# Designing a nanobody against a DUF2087 protein

Our target is a DUF2087 domain-containing protein from Mycoplasmatota.

Target sequence: MKFDISDDDFNAFLETYVLSRTPLKFKEVPAKEKRKYMMLCMIIHHIDPTKIYHEFELNDILKPMVDDYVMIRRYLVDYGFLNREIDGSKYWVDCDLTEYSKFNKA

Starting nanobody, numbered sequentially along the chain: QVQLQESGGGLVQPGGSLRLSCAASGSSEILYLMGWYRQAPGKQRELVAAINKYGYTNYADSVKGRFTISRDNAKNTVYLQMNSLKPEDTAVYYCTAFEASRNREYWGQGTQVTVSS

Computed backbone of the complex, before any changes:
């Protein structure tokens, strides 16, 4: 993981930024990087690691979660959760989700 | 170029088992996604099972609990253990692989599985 994230850090993040967990929805994209990272760690569990996505399919997953879904899609790639083709619009999960399992809990 | 070599198909009685194997050659990377599709006569090709390089799997509902997909990343080889076979499992089974660096999907030539009493 990029940051050392305690249970207290995550609980504070949930209280401040998460509107709903089922369905997953956020108030906004956090400005501070550690909080933004926790948001990404939650979102990645909603993307099927056995599927290759066209950009529009991935957008359809992200749109309900946050207003600025384009920014989130970019961050998921920049932080190494997703990979994408250089000259296309295909995306896939390229991380070990077990490293982020605490962000998948109810 | 990636080439996929399937093996392990054949004729088996209902309730029997088969193990399919598919070895990929021609790539220096661990192939991100490998899997199996099947096509029965007069039907559309359907996903049977897929596994990514991290070991995450997905199965068609019709095979859950009976089929197990696995892989050996060092050999770029994917396996399908098919147990409790039924006549409706009769199909040509195709190996597939996705090579992430080239954004290319590859297909094997297929292997026949026939489940008949």
């Amino acid at each position: 993981m990029k940051f050392d994230i305690s249970d207290d850090d995550f609980n504070a993040f949930l209280e401040t930024y998460v509107l709903s967990r089922t369905p997953l929805k956020f108030k906004e994209v956090p400005a501070k990087e550690k909080r933004k990272y926790m948001m990404l760690c939650m979102i990645i569990h909603h993307i099927d690691p056995t599927k290759i996505y066209h950009e529009f399919e991935l957008n359809d997953i992200l749109k309900p979660m946050v207003d600025d879904y384009v920014m989130i899609r970019r961050y998921l790639v920049d932080y190494g959760f997703l990979n994408r083709e250089i000259d296309g619009s295909k995306y896939w999960v390229d991380c070990d989700l077990t490293e982020y399992s605490k962000f998948n809990k109810a | 170029q990636v080439q996929l070599q399937e093996s392990g198909g054949g004729l088996v009685q209902p309730g029997g088992s088969l193990r399919l194997s598919c070895a990929a050659s021609g790539s220096s990377e661990i192939l991100y996604l490998m899997g199996w599709y099947r096509q029965a006569p007069g039907k559309q090709r359907e996903l049977v099972a897929a596994i990514n390089k991290y070991g995450y799997t997905n199965y068609a509902d019709s095979v859950k609990g009976r089929f197990t997909i696995s892989r050996d990343n060092a050999k770029n080889t994917v396996y399908l253990q098919m147990n409790s076979l039924k006549p409706e499992d009769t199909a040509v089974y195709y190996c597939t692989a996705f090579e992430a660096s080239r954004n290319r999907e590859y297909w094997g030539q297929g292997t026949q599985v026939t489940v008949s009493s």

Every structure and every statement about binding here comes from computation, not from experiment.

## 1. Tyr54 to Arg

When it comes to Tyr54 to Arg, in the binder's CDR2, predicted binding stays about where it was. The tyrosine lies along the target's Asp94, Cys95 and Asp96 and hydrogen-bonds to Asp94. Arginine makes a salt bridge with Asp94 and a hydrogen bond to the Cys95 backbone, but the binder's Lys53 loses its own bridge to Asp94. We seem to have traded one charge pair for another, and we keep the parent sequence.

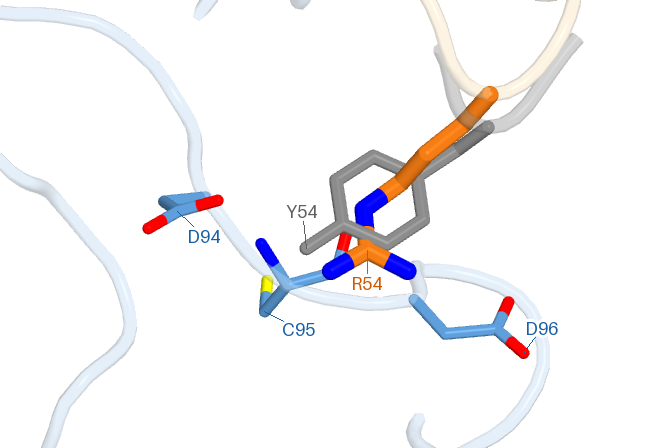
Tyr54 to Arg beside Asp94, Cys95 and Asp96, with the old side chain gray, the new one orange and the target's residues blue. These views use one predicted model apiece and draw its polar contacts as dashes; the text follows the consensus of the predictions, so the two can differ.

## 2. Leu33 to Asn

Carrying Leu33 to Asn in CDR1, the binder is predicted to bind far worse than the parent sequence. Leucine rests against the target's Thr50 and Ile52, and with asparagine we get no reliable structure of the complex. A polar amide is probably a poor partner for that largely nonpolar patch. Leucine stays.

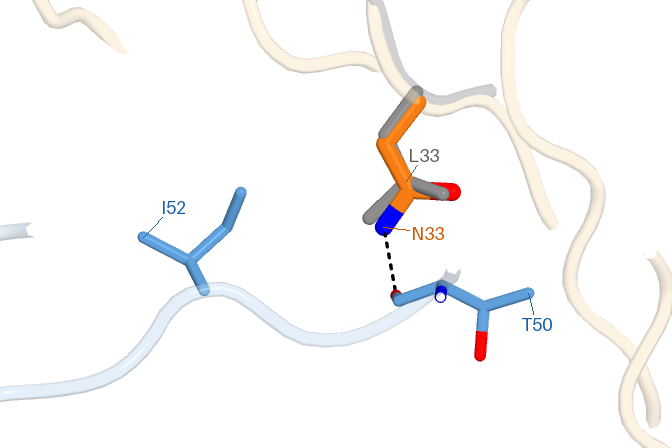
Leu33 to Asn, with the target's Thr50 and Ile52.

## 3. Tyr54 to Met, Thr57 to Trp, Asn58 to His

What happens with Tyr54 to Met, Thr57 to Trp and Asn58 to His, all in CDR2, is that predicted binding goes down. In the parent sequence, Tyr54 covers the target's Asp94 to Asp96, Asn58 sits against its Thr50, and Thr57 only grazes that threonine. The mutant's placement is uncertain, so we cannot single out a cause, and we drop all three.

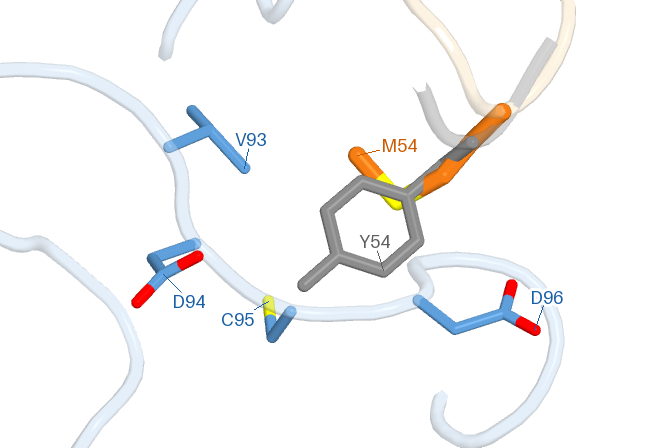
Tyr54 to Met, with the target's Val93, Asp94, Cys95 and Asp96.

## 4. Asn103 to Ala

The Asn103 to Ala mutant, changed in CDR3, gains a great deal of predicted affinity. Asparagine hydrogen-bonds to the target's Glu85 and touches Lys90. Alanine gives up that bond but still meets Glu85, now reaches Trp92, and hydrogen-bonds to Lys90 through its own backbone. The binder's Phe98 also picks up Lys90.

The small side chain may let the loop settle closer, and that apparently outweighs the contacts that the binder's Lys53 and Tyr54 lose with Asp94. This becomes our parent sequence.

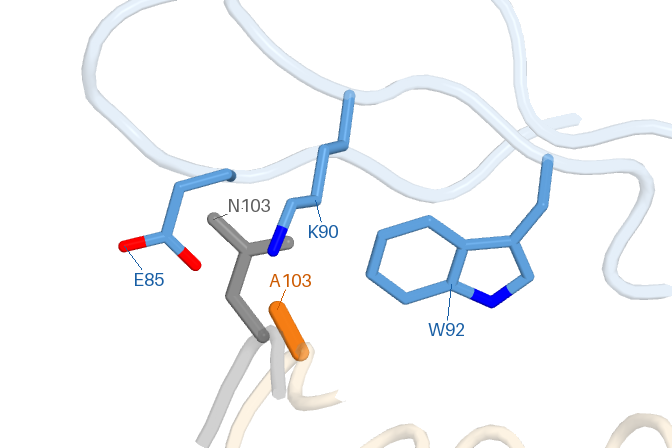
Asn103 to Ala, with the target's Glu85, Lys90 and Trp92.

## 5. Tyr54 to His, Thr57 to Pro, Ala103 to Lys

For predicted binding, Tyr54 to His, Thr57 to Pro and Ala103 to Lys are together very harmful. They alter the ring on the target's Cys95 and Asp96, a residue at the fringe of its Thr50, and the alanine beside its Trp92. No dependable complex emerges. Lysine could be too long for that spot, or proline could distort CDR2; this mutant cannot tell us, and we set it aside.

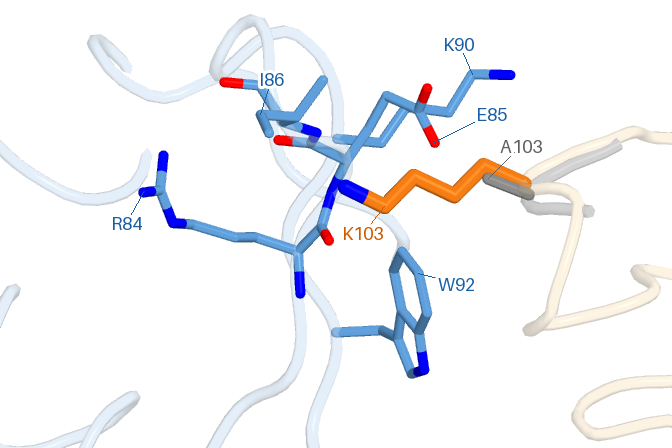
Ala103 to Lys, laid onto the earlier design's pose, near the target's Glu85, Lys90 and Trp92.

## 6. Tyr56 to Ala

The verdict on Tyr56 to Ala, in CDR2: predicted affinity is up. Tyrosine touches the target's Pro49 and Leu97 and hydrogen-bonds to the backbone of Thr98. Alanine keeps only Pro49. Elsewhere, the binder's Tyr54 recovers its contact with Asp94, while Phe98 lets go of Lys90. These contacts do not readily explain the gain, though losing the bulky ring may help CDR2 seat itself. We carry Ala56 forward.

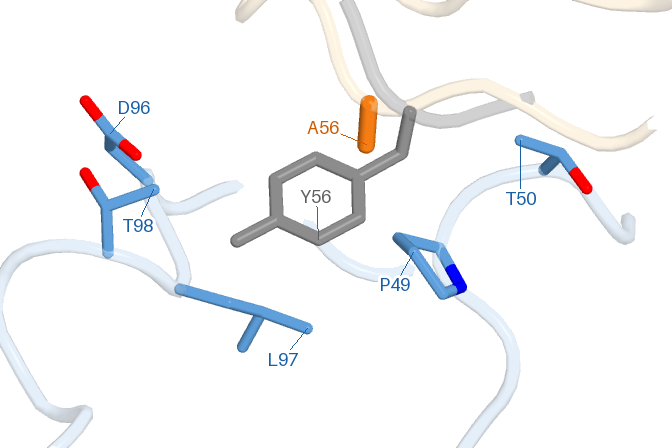
Tyr56 to Ala, with the target's Pro49, Leu97 and Thr98 among the residues drawn.

## 7. Tyr32 to Ile, Tyr54 to Leu, Phe98 to Arg

Now, when it comes to Tyr32 to Ile, Tyr54 to Leu and Phe98 to Arg, one in each CDR, predicted binding gets much worse. Tyr32 hydrogen-bonds to the target's backbone at Pro49 and Val93 and touches Ile52 and Trp92; isoleucine retains only Trp92. Leu54 lacks the tyrosine's hydrogen bonds to Asp94. Arg98 loses Trp92 and brings a positive charge near the target's Lys90.

The binder's Ala103 also loses its hold on Lys90 and Trp92, although Lys53 regains its salt bridge. With so many suspects we cannot assign blame, and the parent sequence stands.

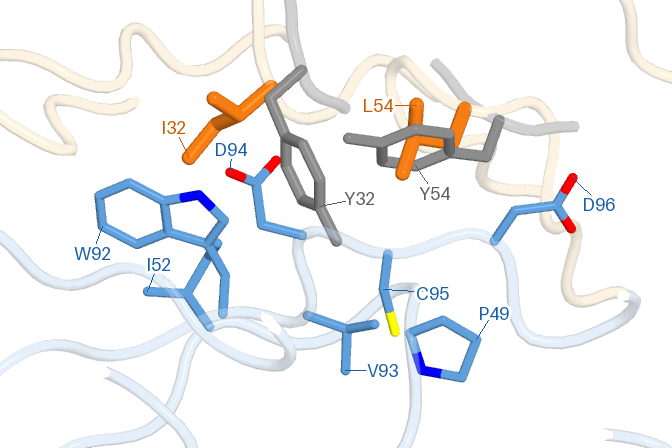
Tyr32 to Ile and Tyr54 to Leu, with the target's Pro49, Ile52 and Trp92 through Asp96.

## 8. Leu33 to Glu, Ala100 to Phe, Ala103 to Leu

With Leu33 to Glu, Ala100 to Phe and Ala103 to Leu, the binder is expected to bind far less well than the parent sequence. We have put a charge where leucine met the target's Thr50 and Ile52, and enlarged both CDR3 alanines that touch its Trp92. The complex cannot be modelled with confidence. A buried charge and crowding are both plausible causes, and none of these substitutions is kept.

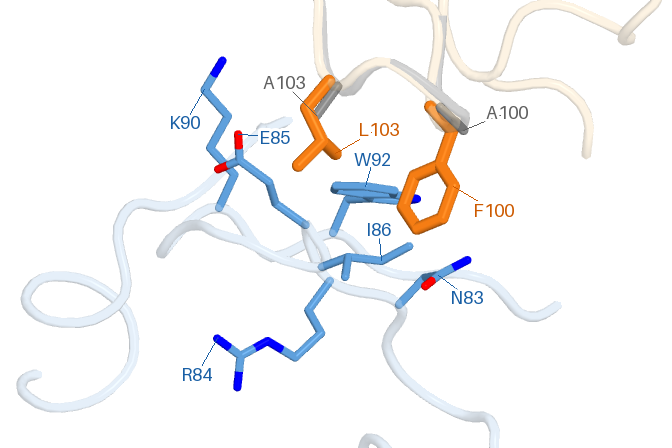
Ala103 to Leu and Ala100 to Phe, laid onto the earlier design's pose, near the target's Glu85, Lys90 and Trp92.

## 9. Ala103 to Asp

What happens with Ala103 to Asp is that predicted binding falls. Aspartate does form a salt bridge with the target's Lys90, and the binder's Lys53 pairs with Asp94 again. But the new carboxylate sits close to the target's negative Glu85, and alanine's Trp92 contact and backbone hydrogen bond are gone. Repulsion and a looser fit seem to cost more than the bridges return, so alanine stays.

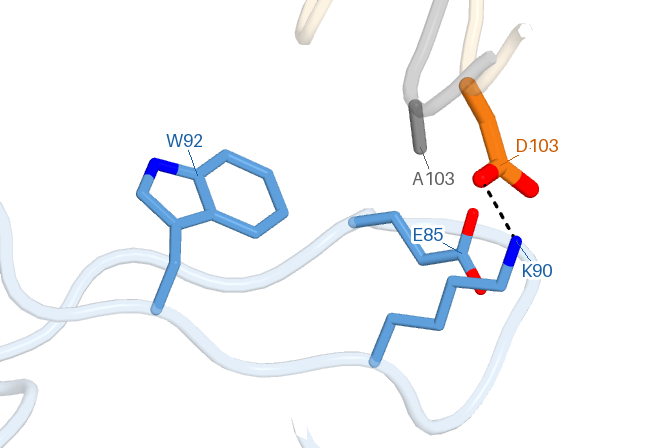
Ala103 to Asp, with the target's Glu85, Lys90 and Trp92.

## 10. Phe98 to Glu

The Phe98 to Glu mutant loses a great deal of predicted affinity. The phenyl ring lies against the target's Ile52 and Trp92, and without it the binder finds no convincing position. Glutamate presumably cannot replace that hydrophobic surface, even with the target's Lys90 nearby. We keep phenylalanine.

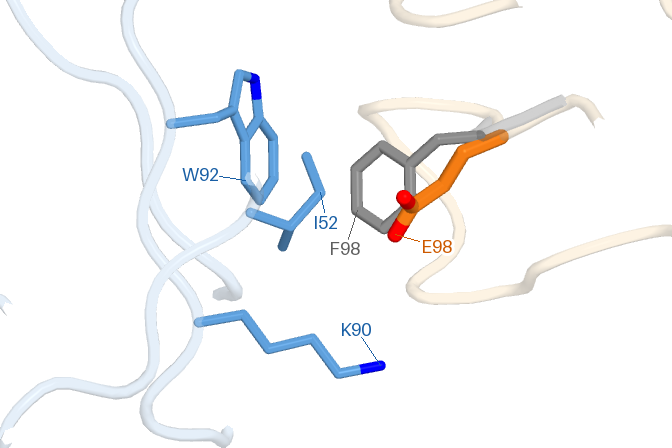
Phe98 to Glu, laid onto the earlier design's pose, with the target's Ile52, Lys90 and Trp92.

## 11. Tyr54 to Phe

For predicted binding, Tyr54 to Phe makes little difference. Removing the hydroxyl leaves no hydrogen bonds to the target's Asp94, yet the ring still covers Asp94, Cys95 and Asp96. We can infer that those bonds add little, perhaps because water satisfies the same groups just as well. The parent sequence is unchanged.

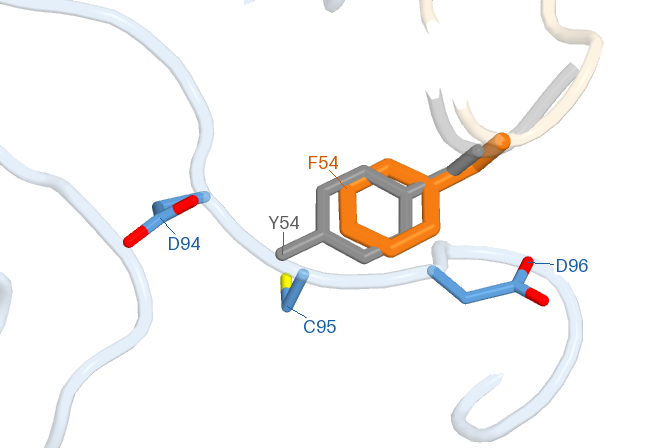
Tyr54 to Phe, with the target's Asp94, Cys95 and Asp96.

## 12. Tyr54 to Leu, Asn58 to Phe, Phe98 to Tyr

The call on Tyr54 to Leu, Asn58 to Phe and Phe98 to Tyr: predicted affinity is sharply down. We remove the ring from the target's Asp94 to Asp96, add bulk at its Thr50, and bring a hydroxyl toward its Ile52 and Trp92. Without a trustworthy structure we cannot say which matters, and we discard the set.

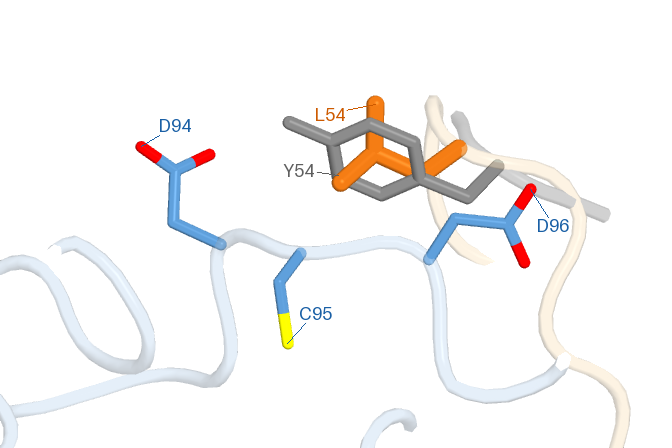
Tyr54 to Leu, with the target's Asp94, Cys95 and Asp96.

## 13. Ala100 to Ile

When it comes to Ala100 to Ile, predicted binding gets far worse. Both side chains touch the target's Trp92, so look at the neighbor: the binder's Ala103 loses its own Trp92 contact and its backbone hydrogen bond to Lys90. The larger, branched residue probably props CDR3 away from the surface. Alanine remains.

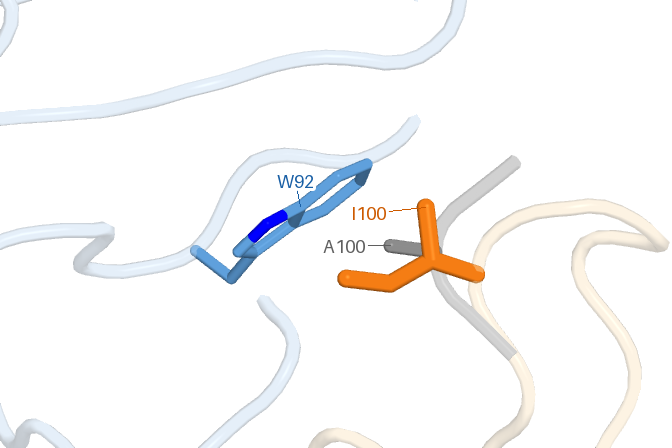
Ala100 to Ile, with the target's Trp92.

## 14. Tyr54 to Val, Ala100 to Val, Ala103 to Pro

Carrying Tyr54 to Val, Ala100 to Val and Ala103 to Pro, the binder is predicted to fall well short of the parent sequence. We have no reliable pose to inspect. Valine offers less surface to the target's Asp94 to Asp96 and more bulk at its Trp92, while proline constrains the backbone that bonded to its Lys90. Any of these could contribute, and all are dropped.

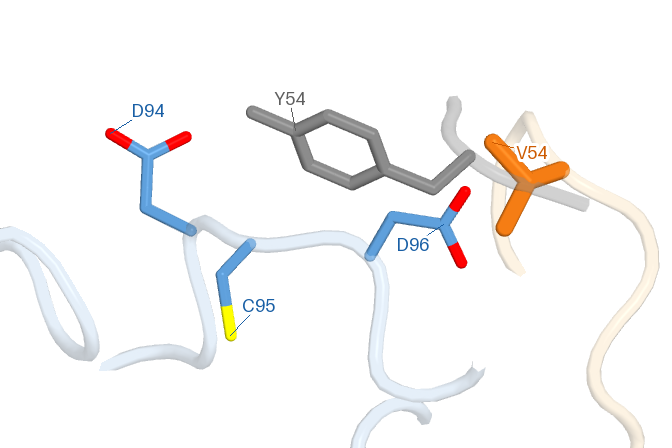
Tyr54 to Val, with the target's Asp94, Cys95 and Asp96.

## 15. Asn52 to Tyr, Phe98 to Asn, Ala103 to Gly

With Asn52 to Tyr, Phe98 to Asn and Ala103 to Gly, predicted binding drops steeply. In the parent sequence, CDR2's Asn52 hydrogen-bonds to the target's Pro49 backbone, and both Phe98 and Ala103 touch its Trp92. The mutant has no well-defined binding position. Stripping nonpolar surface from around Trp92 is a reasonable suspect, but it is not tested alone here. We keep the parent sequence.

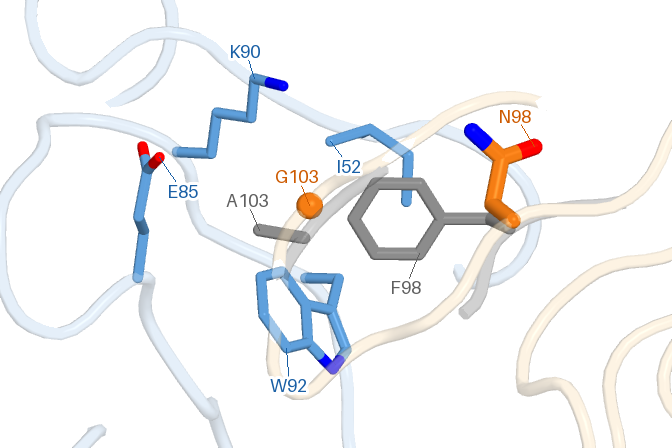
Ala103 to Gly and Phe98 to Asn, laid onto the earlier design's pose, with the target's Ile52, Glu85, Lys90 and Trp92.

## 16. Tyr32 to His, Tyr54 to Phe, Arg104 to Thr

The mutant with Tyr32 to His, Tyr54 to Phe and Arg104 to Thr gains predicted affinity. Histidine keeps the contact with the target's Trp92 and the hydrogen bond to its Val93 backbone, but gives up Pro49 and Ile52. Phe54 covers Asp94 to Asp96. In CDR3, Arg104 has no steady contact, and threonine just brushes the target's Lys90.

Phe54 was neutral by itself, which points toward the other two, but we cannot separate them, and the contacts offer no clear explanation. All three enter the parent sequence.

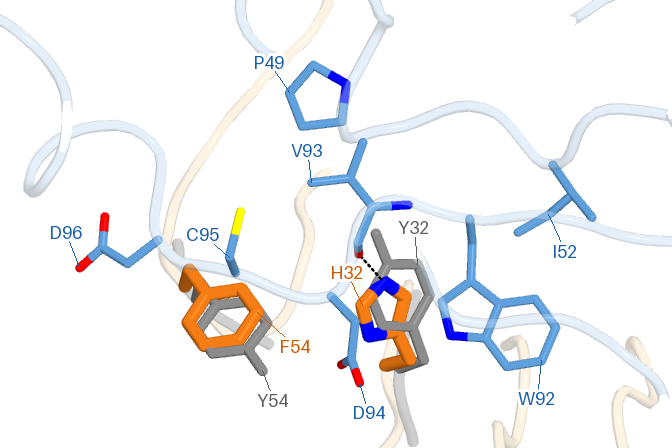
Tyr32 to His and Tyr54 to Phe, with the target's Pro49, Ile52 and Trp92 through Asp96.

## 17. Phe98 to Leu

For predicted binding, Phe98 to Leu is very harmful. Leucine still touches the target's Ile52 and Trp92, and the binder's Glu105 now reaches Ile52, but Ala103 loses its backbone hydrogen bond to Lys90. So being hydrophobic appears insufficient: the flat ring may also hold CDR3 in place. Phenylalanine stays.

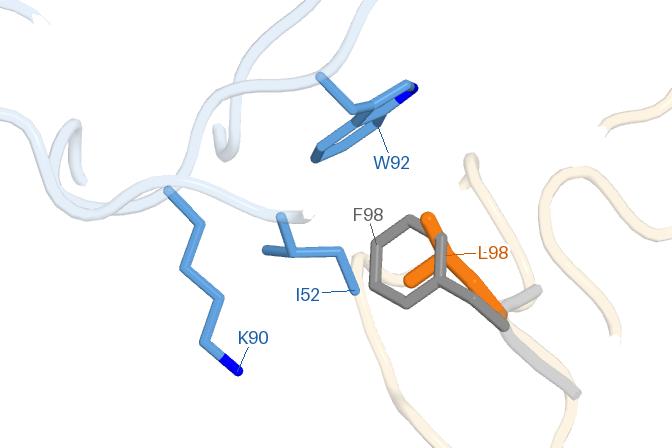
Phe98 to Leu, with the target's Ile52, Lys90 and Trp92.

## What this target wants

Our best design is mutant 16, which carries Tyr32 to His, Tyr54 to Phe, Tyr56 to Ala, Asn103 to Ala and Arg104 to Thr. Its interface is modelled confidently, and it is predicted to bind far better than the starting nanobody.

Final sequence: QVQLQESGGGLVQPGGSLRLSCAASGSSEILHLMGWYRQAPGKQRELVAAINKFGATNYADSVKGRFTISRDNAKNTVYLQMNSLKPEDTAVYYCTAFEASRATEYWGQGTQVTVSS

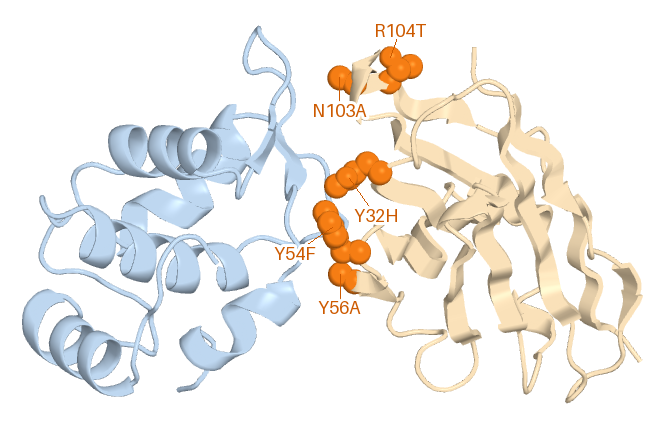
The whole final complex, with the target pale blue, the binder pale orange and the side chains that differ from the start as orange spheres.

The predictions favor a close fit around the target's Trp92, Ile52 and Thr50. On the binder, that means phenylalanine at 98, leucine at 33, and alanines at 100 and 103, where the backbone can reach the target's Lys90. At 32, both tyrosine and histidine meet Trp92 and hydrogen-bond to the Val93 backbone.

In CDR2, they favor a small residue at 56 and accept tyrosine, phenylalanine or arginine at 54. The binder's Asn52 and Asn58 keep their contacts with Pro49 and Thr50, though neither was changed alone.

They argue against polar replacements at 33 or 98, losing the ring at 98, extra bulk at 100, and a negative charge at 103 beside the target's Glu85. On this surface, the predictions reward a well-seated CDR3 more than an added salt bridge.